# Designing a minibinder against a UDP-glycosyltransferase 85A1-like protein

A surface that combines strand backbone with nonpolar side chains poses a double chemical problem: a binder must satisfy hydrogen-bonding groups while fitting closely against hydrocarbon. Such a site was addressed here on a UDP-glycosyltransferase 85A1-like protein from rosids, possibly a single domain, using an 84-residue minibinder. Every structure and binding outcome below came from computation, without experimental measurement.

Target sequence: MGPSNHHRGKAALRWEVQRELVEFALGIANSKYPFLWIIRPDLVNGDTAILPPEFNEETKWRAFISKWCPQEEVLNRPSVGGFLIHCGWNLAIETLTAGVPMLCWPYFRDQQTICKYACMDWEVGLEIGSDVKQDEVQKLVKELMDGKMGKQMKKRAMEWKRQWNRARLL

Starting binder: QHQPPYFLNERGYRAMANFLFDKLEEMGVDVSEYKAMFEAGDEDVRNELLAAMKNELKAKLEEDGSEDDLERAIAEMIDAVLAQ

In silico complex, binder last:
Amino acid sequence: MGPSNHHRGKAALRWEVQRELVEFALGIANSKYPFLWIIRPDLVNGDTAILPPEFNEETKWRAFISKWCPQEEVLNRPSVGGFLIHCGWNLAIETLTAGVPMLCWPYFRDQQTICKYACMDWEVGLEIGSDVKQDEVQKLVKELMDGKMGKQMKKRAMEWKRQWNRARLL
Amino acid sequence: QHQPPYFLNERGYRAMANFLFDKLEEMGVDVSEYKAMFEAGDEDVRNELLAAMKNELKAKLEEDGSEDDLERAIAEMIDAVLAQ
């Protein structure tokens, strides 16, 4: 099926996206890793927040919430060990060439194809299931950052980064 | 709307902790026990320490009446983490 059906379920689609975002956020919170998340701060904190209070309690000092960052520059910092993407082509390439393993959350068919490349062909990614659950997200983040598969993916991502850098020097 | 998060590794953890140690020392806090516990601790201990240090920094900034400084301190911490 194509992109969203705007008139059929706009309110339902918004609530479904919000539900998935809450499950995702709680999964990240329970993973215990510090993270930088580019999201409007009023969605996380305050009267307009859509995330539950337990997210803020669990993450309040290891979550860096900001509305902007220079994405490619941040991806290339040694302190970044993993990145979640929706699998747009440009960002997937930027992540791969930065040597960063990725957790993939595709929404749309082209993103699903790119997710397949990241996970199966490039072997640098793990995919979040279509029905987003916080327990799965937690396990996938832990696997990404410190699991056996995550270490293999990091090694593969660094090989892609080295090939990319070598090609540019030639 | 949102962008997915960047997960920080051990180097990032250390940059966060070092930033907090430095800021608290500038404000007269003895951080020697925090440093020892961070080196000895596992992930849970480190997260509790980061939480405790961030809360203490916030309290010190509030005592000085410099609450705008928390946003600036967070921005400086992000810069320090990313400089690693």
């Amino acid at each position: 099926m194509g992109p969203s059906n705007h008139h059929r379920g706009k309110a339902a689609l918004r609530w479904e996206v919000q539900r998935e975002l809450v499950e995702f956020a709680l999964g990240i919170a329970n993973s215990k890793y510090p993270f930088l998340w580019i999201i409007r701060p009023d969605l996380v904190n305050g009267d307009t927040a859509i995330l539950p209070p337990e997210f803020n309690e669990e993450t309040k000092w290891r979550a860096f919430i900001s509305k902007w960052c220079p994405q490619e520059e941040v991806l290339n910092r040694p302190s970044v060990g993993g990145f979640l993407i929706h699998c747009g082509w440009n960002l997937a390439i930027e992540t791969l060439t930065a040597g960063v393993p990725m957790l993939c959350w595709p929404y749309f068919r082209d993103q699903q194809t790119i997710c397949k490349y990241a996970c199966m062909d490039w072997e640098v990614g793990l995919e979040i299931g279509s029905d987003v659950k916080q327990d799965e997200v937690q396990k996938l983040v832990k696997e990404l950052m410190d699991g056996k598969m995550g270490k293999q993916m990091k090694k593969r991502a660094m090989e892609w980064k080295r090939q990319w850098n070598r090609a540019r020097l030639l | 709307q949102h962008q997915p998060p960047y997960f920080l590794n051990e180097r990032g953890y250390r940059a966060m902790a070092n930033f907090l140690f430095d800021k608290l020392e500038e404000m007269g806090v003895d951080v020697s026990e925090y440093k020892a516990m961070f080196e000895a601790g596992d992930e849970d201990v480190r997260n509790e320490l980061l939480a405790a240090m961030k809360n203490e920094l916030k309290a010190k900034l509030e005592e000085d009446g410099s609450e705008d400084d928390l946003e600036r301190a967070i921005a400086e911490m992000i810069d320090a983490v990313l400089a690693q």

In the starting model, binder residues 4 to 8 formed a strand hydrogen-bonded to the target's backbone, while the binder's helices lay against target W61 and F64. All edits refer to binder positions.

## Trial 1

Changing Y to W at position 6 was predicted to diminish binding. The tyrosine, in the binder's strand, had nestled among target L36, C69, V74, L75, V80 and F83. With tryptophan the binder could not be placed reliably, possibly because the indole was too large for this pocket. The edit was discarded.

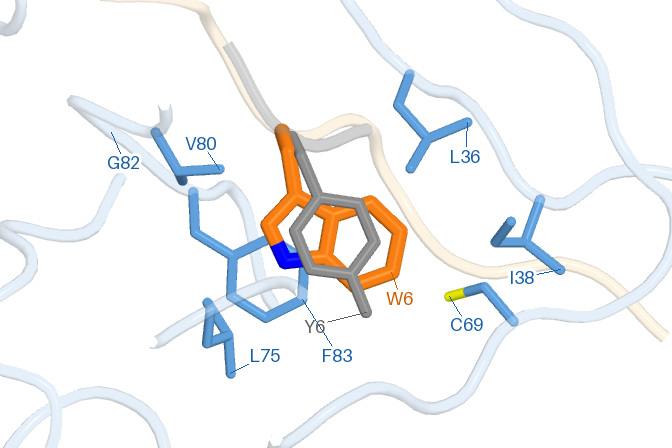
Y to W at position 6 near target L36, L75 and F83, with the old side chain gray, the new one orange and target residues blue. Each close-up shows one of several predicted models, with close polar atoms joined by dashes; a bond that most other predictions lack is treated as absent in the text.

## Trial 2

With N to P at position 9, predicted affinity was lower. The asparagine, just beyond the strand, had hydrogen-bonded to the backbone of target P78 and S79. The variant gave no dependable model and was dropped. Proline lacks both a side-chain amide and a backbone NH, so lost hydrogen bonding was a plausible cause.

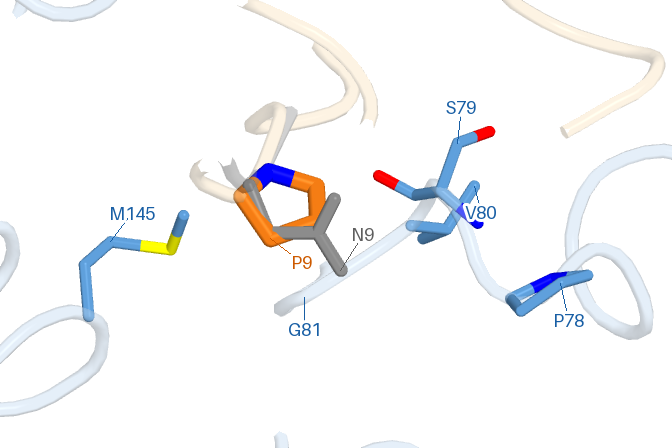
N to P at position 9, with target P78, S79 and G81.

## Trial 3

The edit P to I at position 5 came out ahead in the prediction and was retained. Isoleucine kept proline's contacts with target F24, I28, F35 and W37 and its backbone bond to L84, and also leaned against L84. A branched, strand-favoring residue probably suited this hydrophobic pocket better. Nearby, the backbone bond to target I38 shifted from binder Q3 to P4.

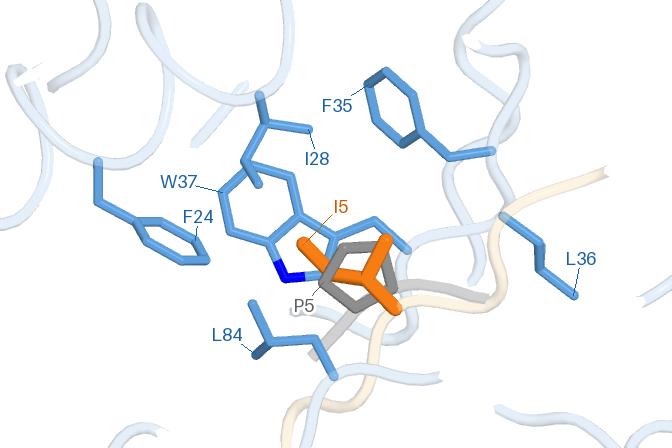
P to I at position 5, among target F24, I28, F35, W37 and L84.

## Trial 4

Together, P to A at position 4, N to R at position 9 and K to M at position 54 ranked far worse than the best design so far. The original residues had engaged target I38 and F83, P78 and S79, and K60 and W61, respectively. No trustworthy complex emerged, leaving the cause unresolved, and the combination was abandoned.

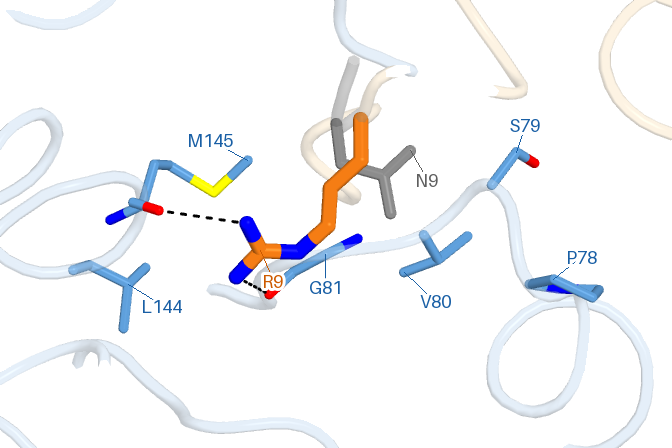
N to R at position 9, beside target P78, S79 and G81.

## Trial 5

Alone, P to A at position 4 left predicted affinity essentially unchanged and was not adopted. Alanine preserved the backbone bond to target I38 and the contact with F83, losing only the packing against I38. The proline ring therefore seemed dispensable.

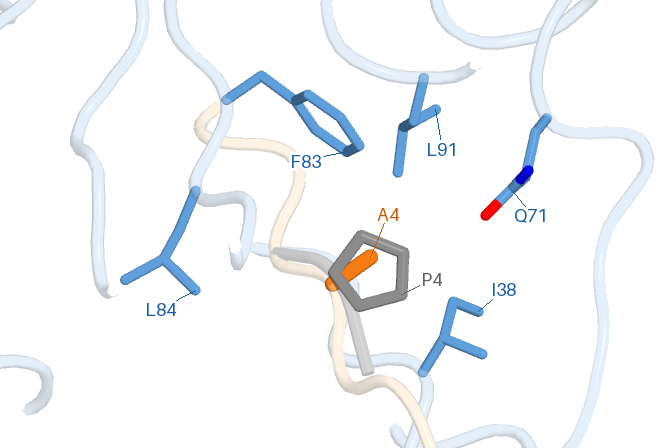
P to A at position 4, near target I38 and F83.

## Trial 6

Pairing Y to F at position 6 with K to L at position 54 ranked level with the best design so far, and neither edit was kept. Phenylalanine retained the tyrosine's contacts and reached target Q71, suggesting that the hydroxyl was unnecessary. Leucine, in the third helix, stayed against target W61 but lost the hydrogen bond and packing with K60. Opposing effects could have cancelled.

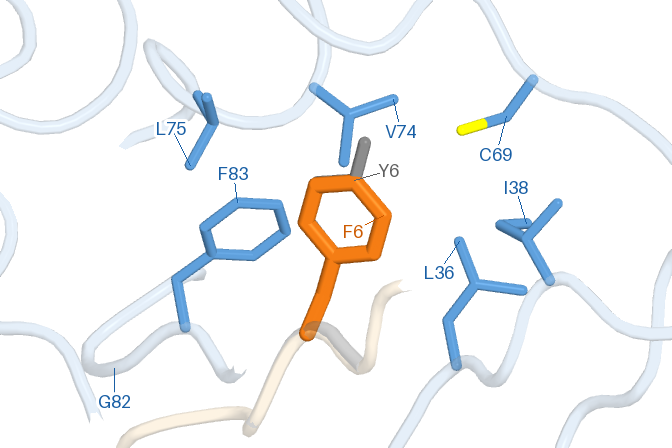
Y to F at position 6, surrounded by target L36, V74, L75 and F83.

## Trial 7

Q to M at position 3, combined with I to L at position 78, was predicted to boost binding, and both were carried forward. In the N-terminal loop, methionine still touched target I39 and added a hydrogen bond involving the backbone with W37. In the fourth helix, leucine met target F64 as isoleucine had. Leucine's greater helix propensity may have helped, but the contributions were not separated.

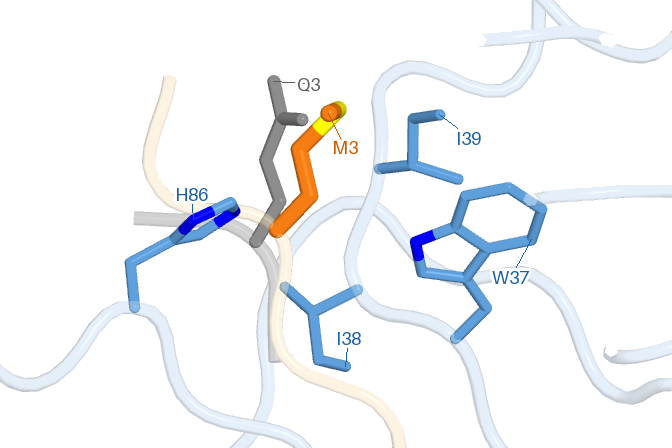
Q to M at position 3, alongside target W37 and I39.

## Trial 8

Predicted affinity was higher with P to A at position 4, A to V at position 17 and K to M at position 54, and all were retained. Alanine preserved proline's contacts, while position 17, in the first helix, had no persistent target partner before or after. Methionine 54 lay against target W61 without lysine's bond to the K60 backbone. Binder M3 also left target W37 and I39 for F24, H86 and W105, an aromatic setting suited to its flexible thioether.

Since the same edits at positions 4 and 54 had appeared in trial 4, arginine 9 became the likeliest cause of that decline.

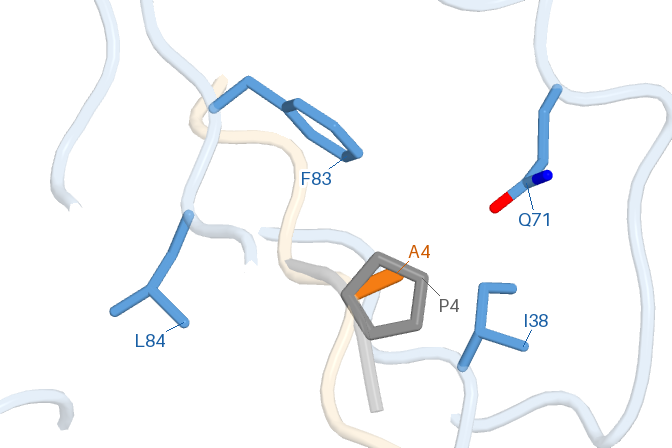
P to A at position 4, with target I38, F83 and L84.

## Trial 9

The edit N to V at position 9 fell far behind in the prediction and was rejected. Valine kept the backbone bond to target S79 and the packing against S79 and G81, but could not donate asparagine's hydrogen bond to the P78 backbone. Binder L8 also lost target F64. The results with proline, arginine and valine were all consistent with a need for a short polar side chain here.

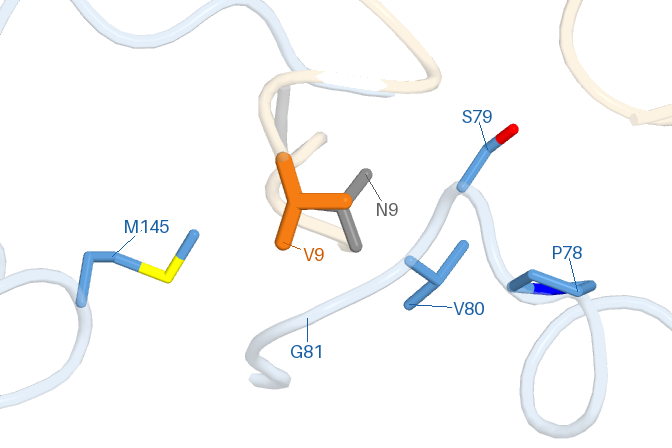
N to V at position 9, next to target P78, S79 and G81.

## Trial 10

I to V at position 5, L to K at position 50 and N to E at position 55 together ranked worse and were set aside. Valine kept isoleucine's partners, with one less carbon to fill the pocket. In the third helix, lysine 50 only grazed target W61, whereas leucine had rested on R62. Glutamate 55 exchanged a hydrogen bond with target W61 for a salt bridge with K60, which evidently did not offset the other changes.

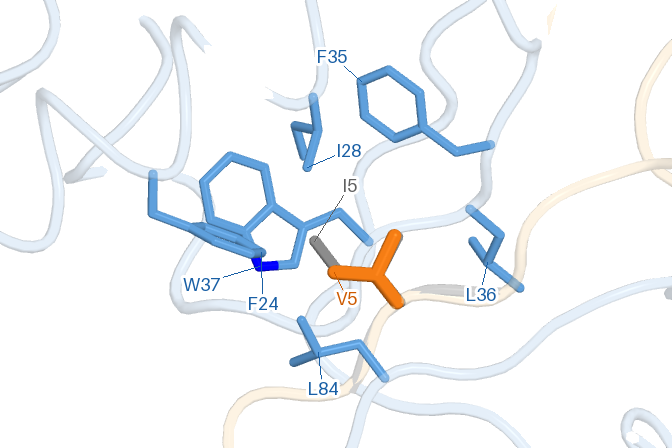
I to V at position 5, among target F24, I28, F35 and W37.

## Trial 11

Combining I to V at position 5 with L to I at position 78 was predicted to diminish binding sharply, so neither was kept. Valine again preserved the pocket contacts, and isoleucine 78 touched target L36 as well as F64. However, binder L8 and I74 both lost target F64, and binder N47 lost its bond to the K32 backbone. Looser packing may have been responsible, though neither edit could be singled out.

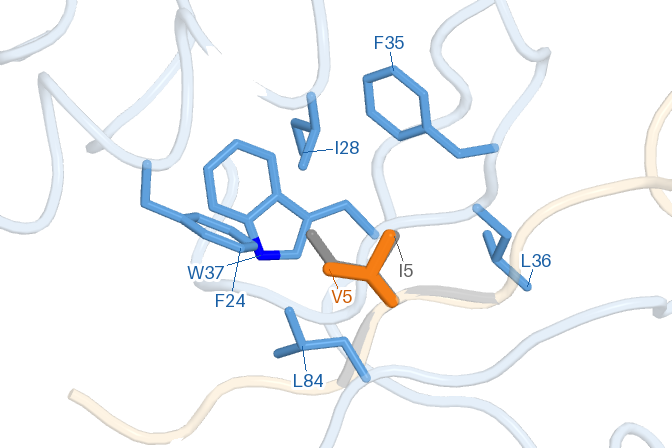
I to V at position 5, facing target F35, W37 and L84.

## Trial 12

With I to W at position 5, M to K at position 16 and A to I at position 83, predicted affinity was much lower, and the variant was discarded. Tryptophan reached target L21 but lost F24, while binder M3 left F24, H86 and W105, suggesting crowding. Lysine 16 traded packing on target P34 for a bond to the W61 backbone, bringing a charge near F64. Position 83 lost its marginal contact with target R77. Any of these could have contributed.

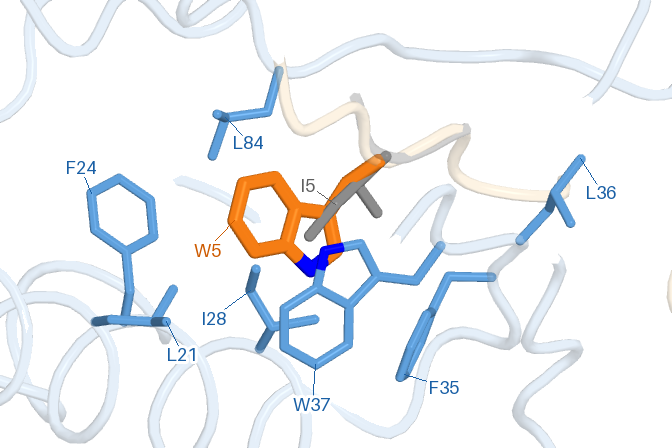
I to W at position 5, with target L21, F24, I28 and W37.

## Trial 13

Y to H at position 6 with L to M at position 82 made little difference to the prediction, and neither was adopted. The smaller, polar ring lost target C69 and L75 but added hydrogen bonds to Q71 and the L36 backbone, perhaps in compensation. Methionine, in the fourth helix, kept target V74 and R77 and gained V80, but lost the hydrogen bond with R77.

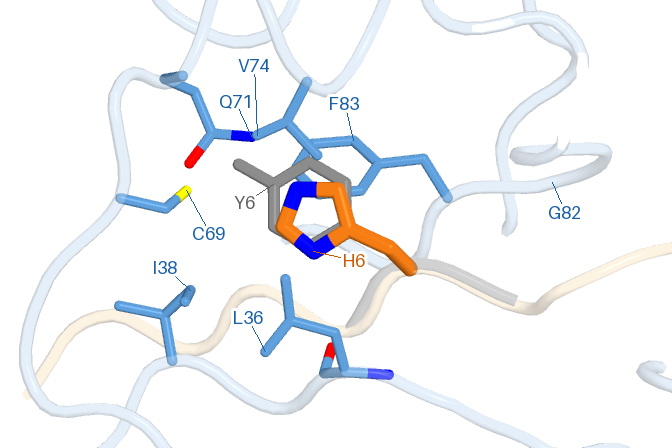
Y to H at position 6, near target L36, Q71 and F83.

## Trial 14

Reverting M to K at position 54 ranked far worse, so methionine stayed. Lysine still lay against target W61 and hydrogen-bonded to the backbone of K60 and W61, while binder N47 lost its bond to K32. The added bonds did not explain the decline. An uncharged chain may have suited the indole and neighboring lysine better, although leucine had shown no benefit within trial 6.

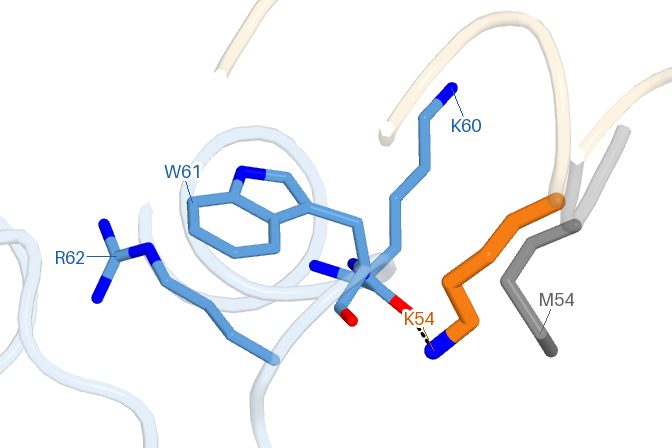
M to K at position 54, beside target K60, W61 and R62.

## Trial 15

Changing Q to N at position 84 had no appreciable effect on predicted affinity and was not retained. Both C-terminal amides merely brushed target P78, and a new contact between binder I74 and target W61 brought no evident benefit.

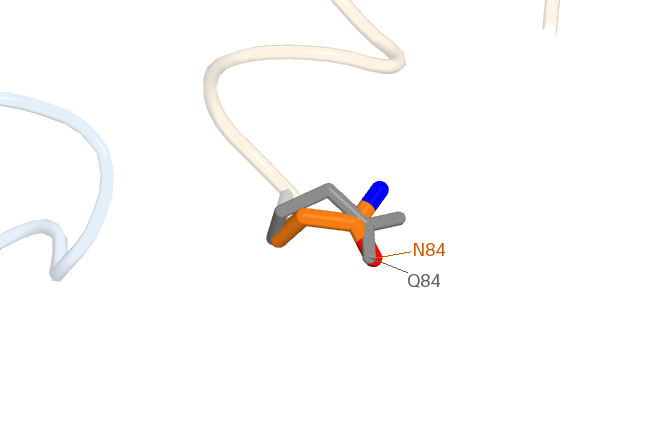
Q to N at position 84, with no target residue close enough to be drawn.

## The final design and the requirements of the site

The best design came from trial 8 and ranked far better than the start, with a confidently predicted interface. It carried the edits to M3, A4, I5, V17, M54 and L78.

Final binder: QHMAIYFLNERGYRAMVNFLFDKLEEMGVDVSEYKAMFEAGDEDVRNELLAAMMNELKAKLEEDGSEDDLERAIAEMLDAVLAQ

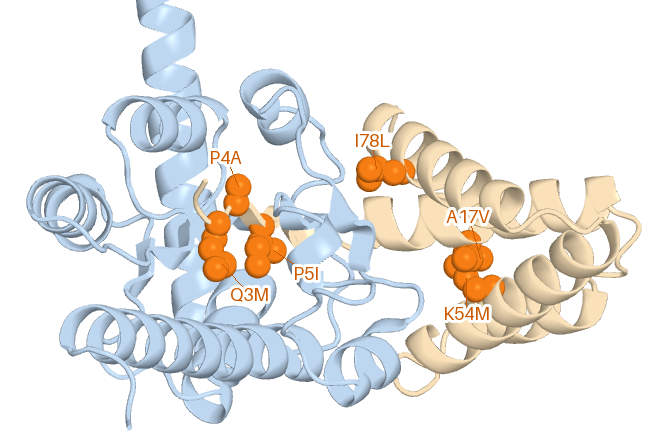
The final complex, with the target pale blue, the binder pale orange and side chains differing from the start as orange spheres.

The predictions favored a binder strand at positions 4 to 8, bonded to the target's backbone and anchored by nonpolar side chains. Position 4 accepted alanine or proline. Position 5 preferred isoleucine against target F24, I28, F35 and W37, while position 6 accommodated tyrosine and, alongside other edits, phenylalanine or histidine. Binder F7, never varied, lay against target V141, L144 and M145. Asparagine was favored at position 9 for its bond to the target P78 backbone, and methionine at position 54 against target W61. Support for binder M3 among target aromatics and L78 against target F64 came only from combined edits.

The predictions argued against tryptophan at position 6, proline or valine at position 9, and lysine at position 54. Less directly, they disfavored arginine at position 9 and valine or tryptophan at position 5. Overall, they favored nonpolar side chains sized to their pockets, with the strand's hydrogen bonds and that of binder N9 left intact.